The target was holo-[acyl-carrier-protein] synthase from Campylobacterota, the enzyme that attaches a phosphopantetheine arm to acyl carrier protein. Its site was mostly helical, with a strand and a loop alongside, and mixed hydrophobic and charged side chains.

Target sequence, possibly a single domain: MIGIDIIKISRMGALLERFGSKAMGRFLSKDEIELVKNHKTASGFWAAKEACSKALGVGIGAECGFHDITIFKSSNGAPNIRLSQKIVKEFNVKSISLSITHDGEYAIAVVTIESTAANKI

Starting binder, a nanobody: QLQLVESGGGLVQAGGSLRLSCTASGSTLAMGWFRQGPGKEREFVASIDALNGDTYYVDSVKGRFTISRDNAKNTLYLQMNSLKSEDTAVYYCAAIYRYGTNPYFHWGKGTRVTVSS

Computed backbone of the complex, before any changes:
Amino acid sequence: MIGIDIIKISRMGALLERFGSKAMGRFLSKDEIELVKNHKTASGFWAAKEACSKALGVGIGAECGFHDITIFKSSNGAPNIRLSQKIVKEFNVKSISLSITHDGEYAIAVVTIESTAANKI
Amino acid sequence: QLQLVESGGGLVQAGGSLRLSCTASGSTLAMGWFRQGPGKEREFVASIDALNGDTYYVDSVKGRFTISRDNAKNTLYLQMNSLKSEDTAVYYCAAIYRYGTNPYFHWGKGTRVTVSS
């Protein structure tokens, strides 16, 4: 299963400038916020969580919230992704992979999910 | 689209109190109050995190203003005590909300507060 999302970096930037960086707590944990160096990174993390929810086939909502999805840095510094145990069990998730890129005014994220055959439809 | 409806503005004497309300038509990621005084730029006043309830204030209102939210009514409040002439402004409710897969910012129409000396 695959999900993709794209976001305009300037839109995220304007929101965060108006409300302050505290607004990130609605879609990021405290640990994730510490990884955010600028509005480009925040935009990438938003796109990653939206792409993940699309790969699950449900979107962000009651079945899968922003806080069910965690972005972290692996030992080599690359961004990585994990799901809450609730989501892993509900969707029979075997593996998950993330890629984030930025070009010009956009952040793009792609998430792939491997699950049991019962959830591949 | 998100709708924000403010109320509670008016004329009040210095040292008095006023309570502003803002009702949102749907879920928000964050809500807050901003104000624009005569000849000034719009400035942050207070905000409340929609999930954990943490509050933030500009220094000039700390101890005098209290932001709160009623989740059942989807309504944001600003209790303004010990009002000063420098608090005279149009007060705007503002929110960040999710629509589709994007975050958006929205202003209310504002409510006028006039503090007379």

Numbering runs sequentially along each chain, not by an antibody scheme. No experiment stands behind these structures or outcomes; all are predictions. Each mutant was made from the best design so far, called the template.

The first mutant was Tyr56Asn+Arg98Gly. Binder Tyr56 lay against target Lys22, while Arg98 formed a salt bridge with target Glu50, hydrogen-bonded to the Ile60 backbone and touched Trp46, Ile60 and Phe66. Relative to the template, the pair greatly weakened the predicted association. No reliable pose emerged, and the effects of the two shortened side chains could not be separated.

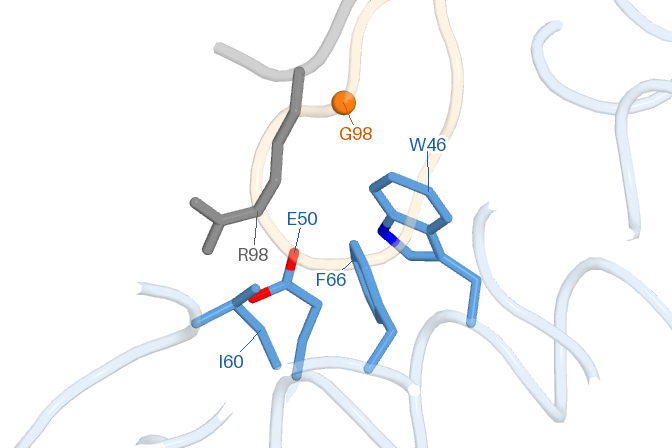
Arg98Gly on the template's pose near target Trp46, Glu50, Ile60 and Phe66, with the old side chain gray, the new orange and the target blue. These views use one predicted model apiece and draw its polar contacts as dashes; only those that persist from model to model count as bonds in the text.

Arg98Lys changed only that partner of target Glu50, keeping its charge. For this mutant, the predicted strength of binding shrank. Its placement was uncertain, leaving no contacts to interpret, but a positive charge alone apparently could not stand in for arginine.

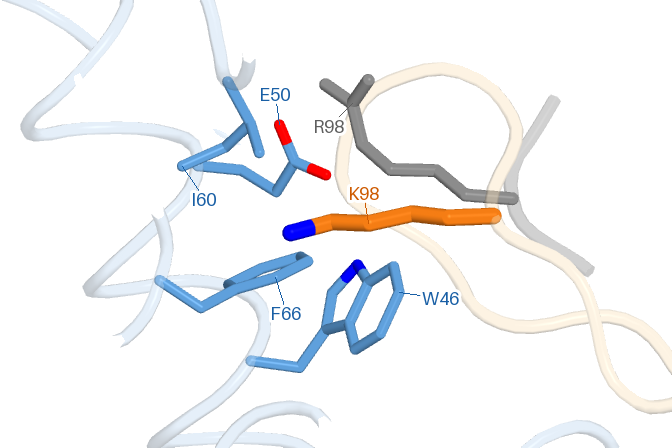
Arg98Lys on the template's pose near target Trp46, Glu50, Ile60 and Phe66.

Ala30Phe enlarged a small residue in the binder's first loop that touched target Phe19. With this edit in place, the binder was predicted to bind far more tightly. The ring reached target Lys22 and Ala23 as well as Phe19, probably burying helical surface that a methyl group could not cover. This mutant became the template.

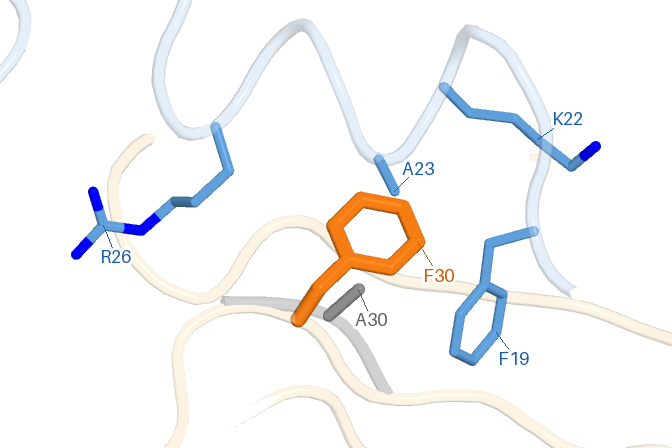
Ala30Phe with target Phe19, Lys22, Ala23 and Arg26.

Leu29Tyr+Gly32Phe added two rings nearby. Leu29 rested on target Arg26 and Trp46, with a backbone hydrogen bond to Arg26, and Gly32 grazed target Phe19. Relative to the template, these edits sharply weakened the modelled association. No dependable pose was found; either ring may have crowded the interface or the nanobody's own fold.

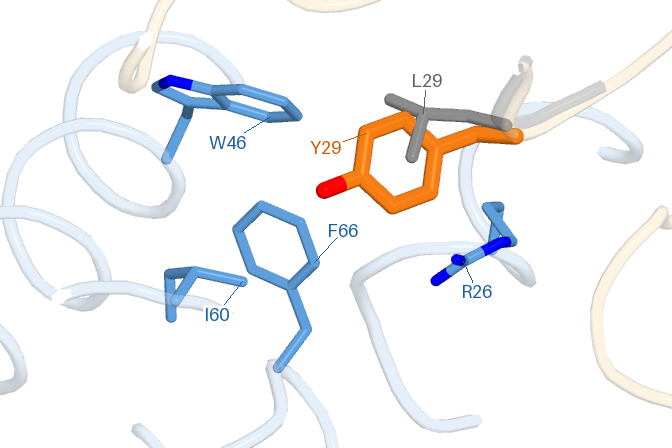
Leu29Tyr on the template's pose near target Arg26, Trp46, Ile60 and Phe66.

Thr101Ser removed a methyl group in the binder's third loop. Thr101 hydrogen-bonded to target Asp5, made a backbone hydrogen bond to Trp46 and touched Glu50 and Lys54. Predicted binding strength persisted, and the template stayed. Serine kept the backbone bond and the Glu50 contact, suggesting that the lost Asp5 and Lys54 contacts mattered little.

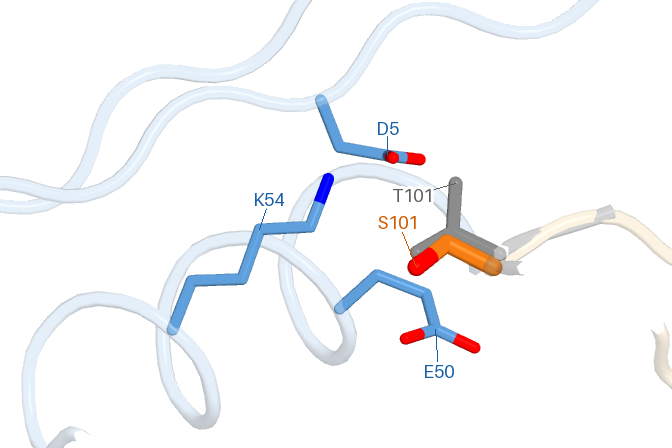
Thr101Ser with target Asp5, Glu50 and Lys54.

Ala95Val altered a residue at the base of that loop that only brushed target Phe19. With valine there, the binder was expected to bind far more loosely. The complex could not be placed reliably. Since alanine offered so little direct contact, the branched replacement may have disturbed the loop's support.

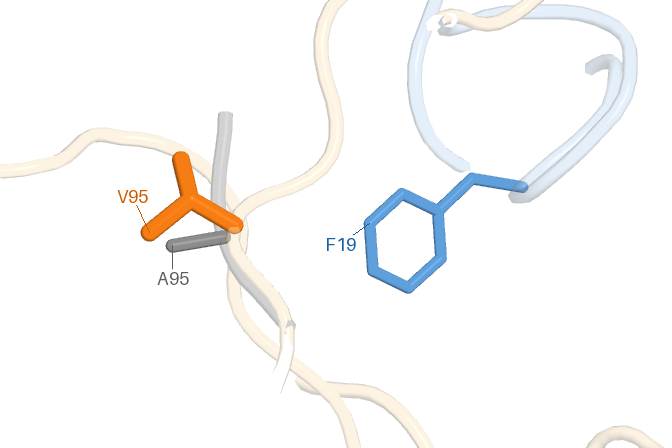
Ala95Val on the template's pose near target Phe19.

Asn102Phe replaced an amide that hydrogen-bonded to target Arg11. Relative to the template, it weakened the computed association. The ring merely skimmed target Ile6, Arg11 and Trp46, apparently giving up a polar bond for little packing in return.

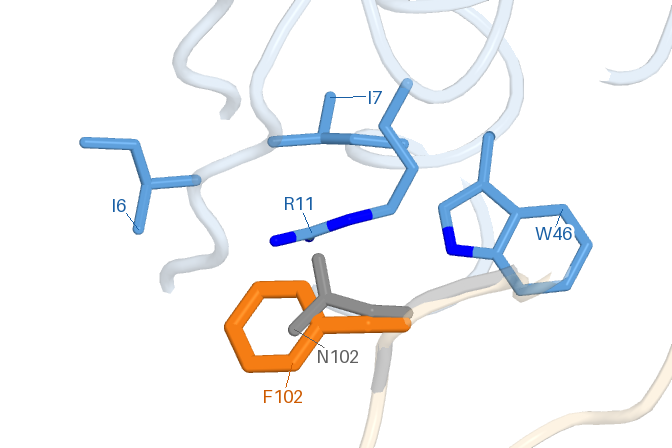
Asn102Phe with target Ile6, Ile7, Arg11 and Trp46.

Ser47Thr added a methyl group to a framework residue lying against target Phe19. For this mutant, predicted binding strength fell. Threonine touched target Lys22 instead, and binder Phe30 picked up target Arg26, suggesting that even a little extra bulk shifted the fit.

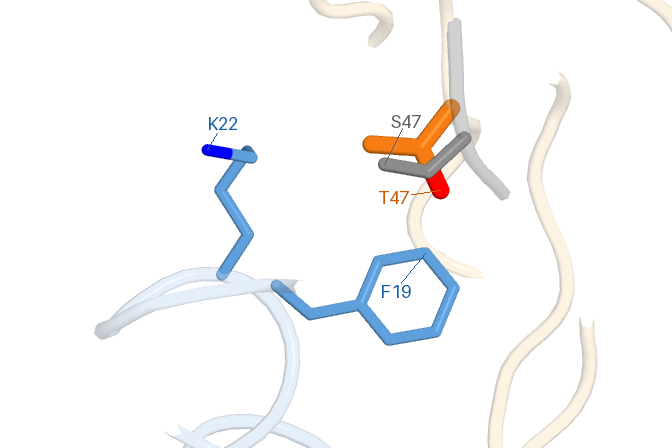
Ser47Thr with target Phe19 and Lys22.

Thr101Ser+Phe105Leu combined the earlier edit beside target Asp5 with replacement of a ring that touched target Leu15, Arg18 and Phe19. With both in place, the binder was predicted to bind about as before, and neither was carried forward. Serine again lost Asp5 and Lys54, while leucine kept the ring's partners, so a nonaromatic hydrophobe seemed sufficient.

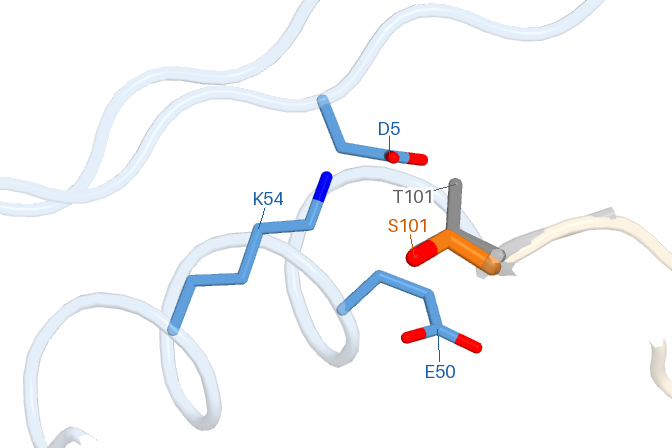
Thr101Ser from the double mutant, with target Asp5, Glu50 and Lys54.

Thr101Tyr put a large ring where threonine met target Asp5, Trp46, Glu50 and Lys54. It left the predicted association essentially unaltered, and the template was retained. Tyrosine lost the Asp5 bond but kept the rest. A backbone hydrogen bond needs no particular side chain, which may explain this tolerance of different sizes.

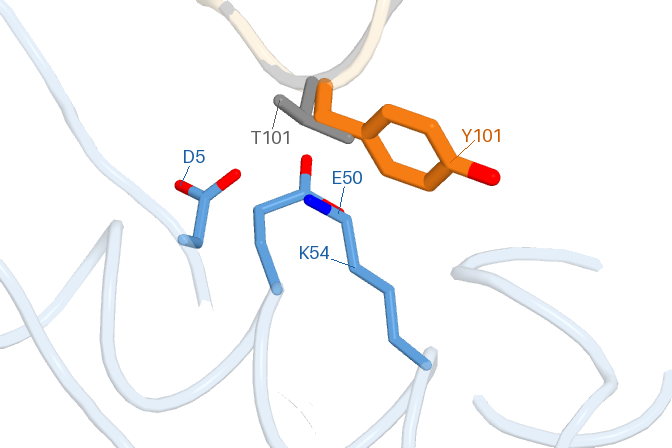
Thr101Tyr with target Asp5, Glu50 and Lys54.

Phe30Asn exchanged the ring covering target Phe19, Lys22 and Ala23 for a small amide. For this mutant, computed binding strength shrank greatly. No trustworthy pose remained, consistent with this patch favoring a broad nonpolar partner over a polar group that is costly to bury.

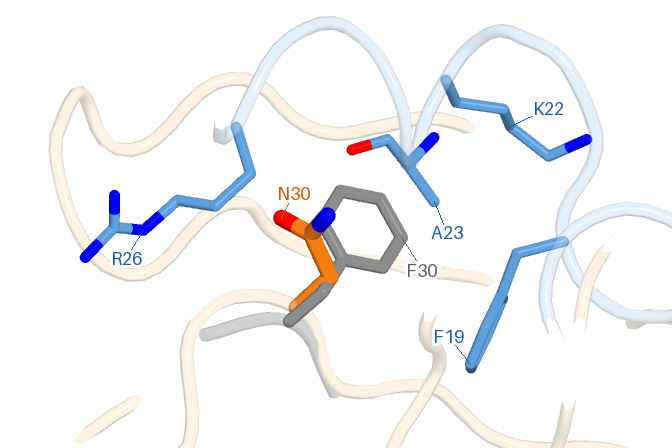
Phe30Asn on the template's pose near target Phe19, Lys22, Ala23 and Arg26.

Ala50Thr+Asn102Gln changed an alanine with no consistent target contact and lengthened the amide bonded to target Arg11. Once both edits were made, the binder was predicted to bind more tightly. Gln102 kept the Arg11 bond, added one to the target's Ile6 backbone and leaned on Ile7, while Thr50 only grazed target Arg26. Glutamine's longer reach to the strand was a plausible reason, although neither edit was tested alone. Both joined Phe30 in the new template.

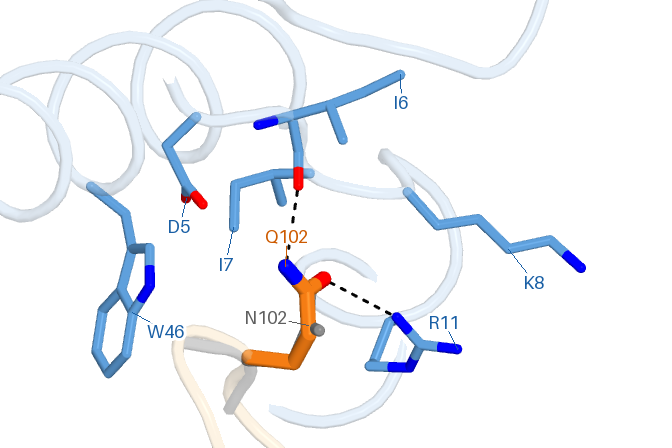
Asn102Gln with target Asp5, Ile6, Ile7, Lys8, Arg11 and Trp46.

Phe30Arg+Thr101Ile replaced the ring on target Phe19, Lys22 and Ala23 and the threonine contacting target Asp5, Trp46 and Glu50. Relative to the template, the pair severely weakened the modelled association. The pose was unresolved. A positive charge near target Lys22 and Arg26 could have been unfavorable, but isoleucine's share remained unknown.

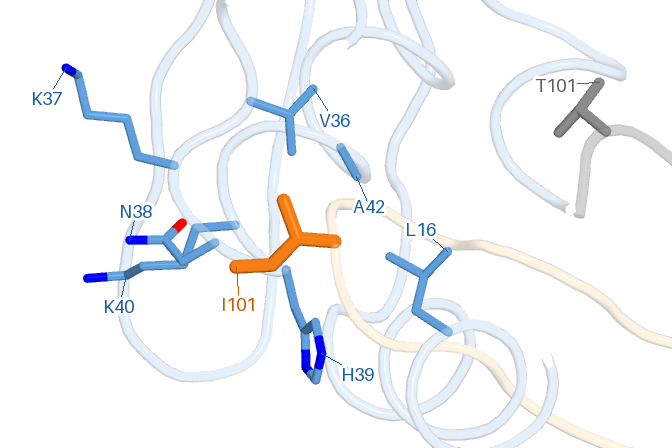
Thr101Ile on the template's pose, with target Leu16, Val36 to Lys40 and Ala42 drawn.

Ser47Tyr introduced a ring where serine met target Phe19. For this mutant, predicted binding strength dropped steeply. Tyrosine still touched Phe19 and hydrogen-bonded to its backbone, and binder Phe30 gained target Arg26. However, binder Phe44 lost target Phe19 and Lys22, and binder Ala94 lost Phe19. The new bond probably could not repay the packing displaced around it.

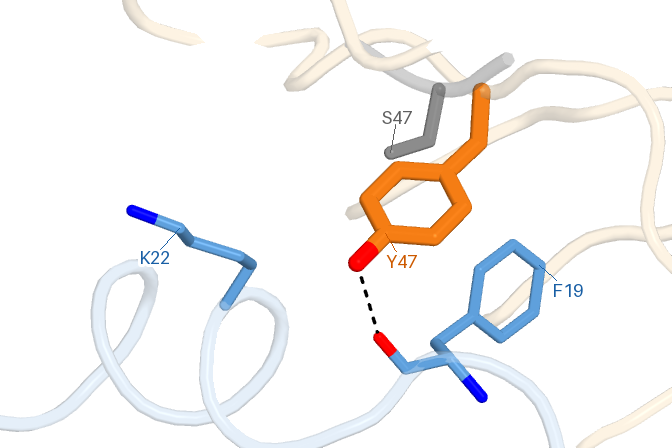
Ser47Tyr with target Phe19 and Lys22.

Arg98Ser shortened the residue that, in this template, paired with target Glu50, bonded to the Ile60 backbone and touched Trp46 and Ile60. With serine there, the binder was expected to bind much as before, and the template stayed. Only the Trp46 contact survived, so the salt bridge appeared dispensable here. The contacts did not explain why serine was tolerated when lysine, on an earlier template, was not.

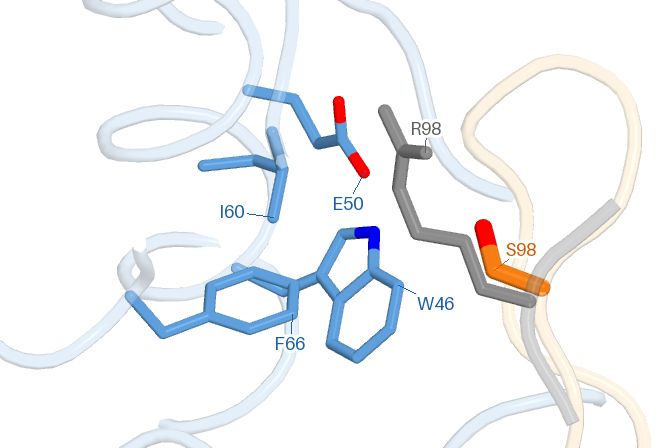
Arg98Ser with target Trp46, Glu50, Ile60 and Phe66.

Phe105Leu, now alone, replaced the ring against target Leu15, Arg18 and Phe19. It did not appreciably alter the predicted association and was not kept. Leucine held the same partners, while binder Thr101 gained target Lys54 and binder Phe44 lost target Phe19. Hydrophobic bulk again seemed to matter more than aromaticity.

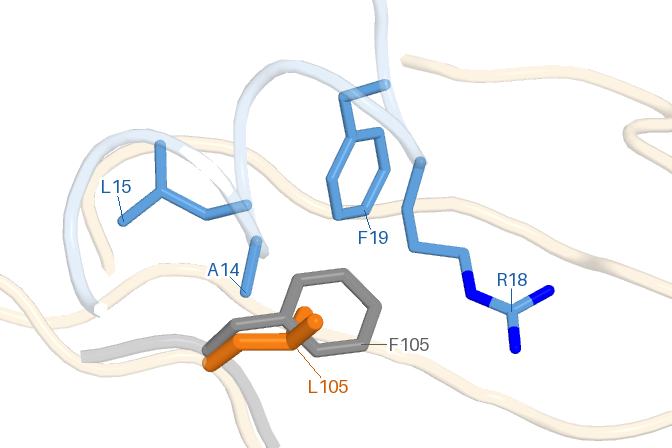
Phe105Leu with target Ala14, Leu15, Arg18 and Phe19.

Phe30Glu+Arg98His changed both the ring on target Phe19, Lys22 and Ala23 and the arginine reaching target Trp46, Glu50 and Ile60. For this mutant, computed binding strength shrank drastically. There was no credible pose. A charge on the nonpolar Phe19 patch was a likely cost, though histidine may also have contributed.

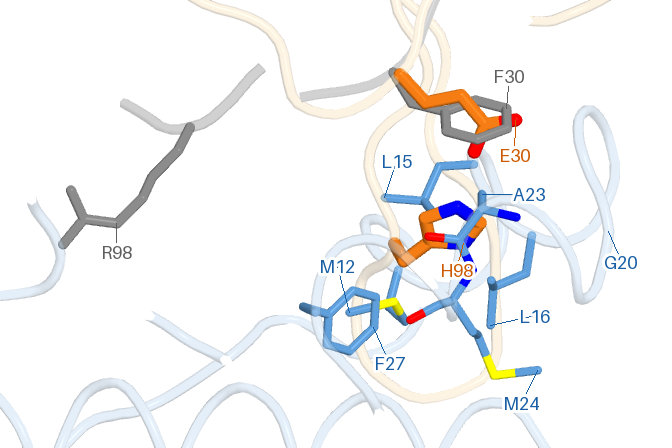
Phe30Glu+Arg98His on the template's pose, with target residues including Met12, Leu15, Ala23 and Phe27.

Ser47Lys+Tyr56Asp placed charges at positions touching target Phe19 and Lys22, respectively. With both present, the binder was predicted to bind much more loosely. Lys47 contacted Phe19 and bonded to its backbone, but Asp56 scarcely reached Lys22 despite their opposite charges. Binder Phe30 gained target Arg26 and binder Thr101 gained target Lys54, while binder Phe44 lost Phe19 and Lys22. The resemblance to Ser47Tyr suggested crowding, possibly compounded by losing the Tyr56 ring.

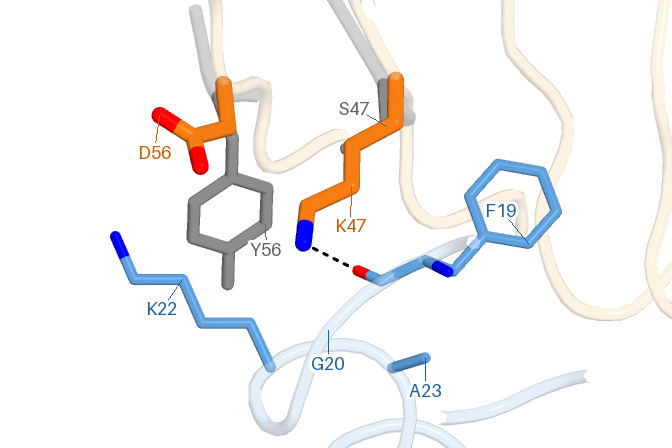
Ser47Lys+Tyr56Asp with target Phe19, Gly20, Lys22 and Ala23.

The best design overall was Ala30Phe+Ala50Thr+Asn102Gln, which had a confidently modelled interface and far better predicted binding than the start.

Final sequence: QLQLVESGGGLVQAGGSLRLSCTASGSTLFMGWFRQGPGKEREFVASIDTLNGDTYYVDSVKGRFTISRDNAKNTLYLQMNSLKSEDTAVYYCAAIYRYGTQPYFHWGKGTRVTVSS

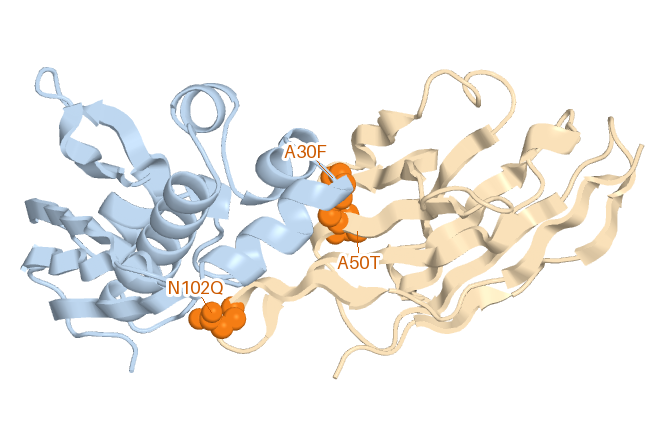
The final complex, target pale blue and binder pale orange, with the side chains of Phe30, Thr50 and Gln102 as orange spheres.

The predictions favored a binder that wrapped target Phe19 and its helical neighbors in nonpolar side chains. Phenylalanine at binder position 30 gave the clearest gain, alongside Phe34, Phe44, Ala94, Ile96 and either phenylalanine or leucine at 105. Small residues were preferred close by, with serine at 47 and alanine at 95. Toward target Arg11 and the strand, they favored a hydrogen-bonding amide at binder position 102, best as glutamine accompanied by Thr50. Position 101 accepted threonine, serine or tyrosine, each keeping the backbone bond to target Trp46, and position 98 accepted arginine or serine.

The predictions argued against a polar residue at binder position 30, extra bulk at 47 or 95, lysine at 98 and phenylalanine at 102. Charges at 30 and rings at 29 and 32 also looked unfavorable, though they were seen only in paired edits.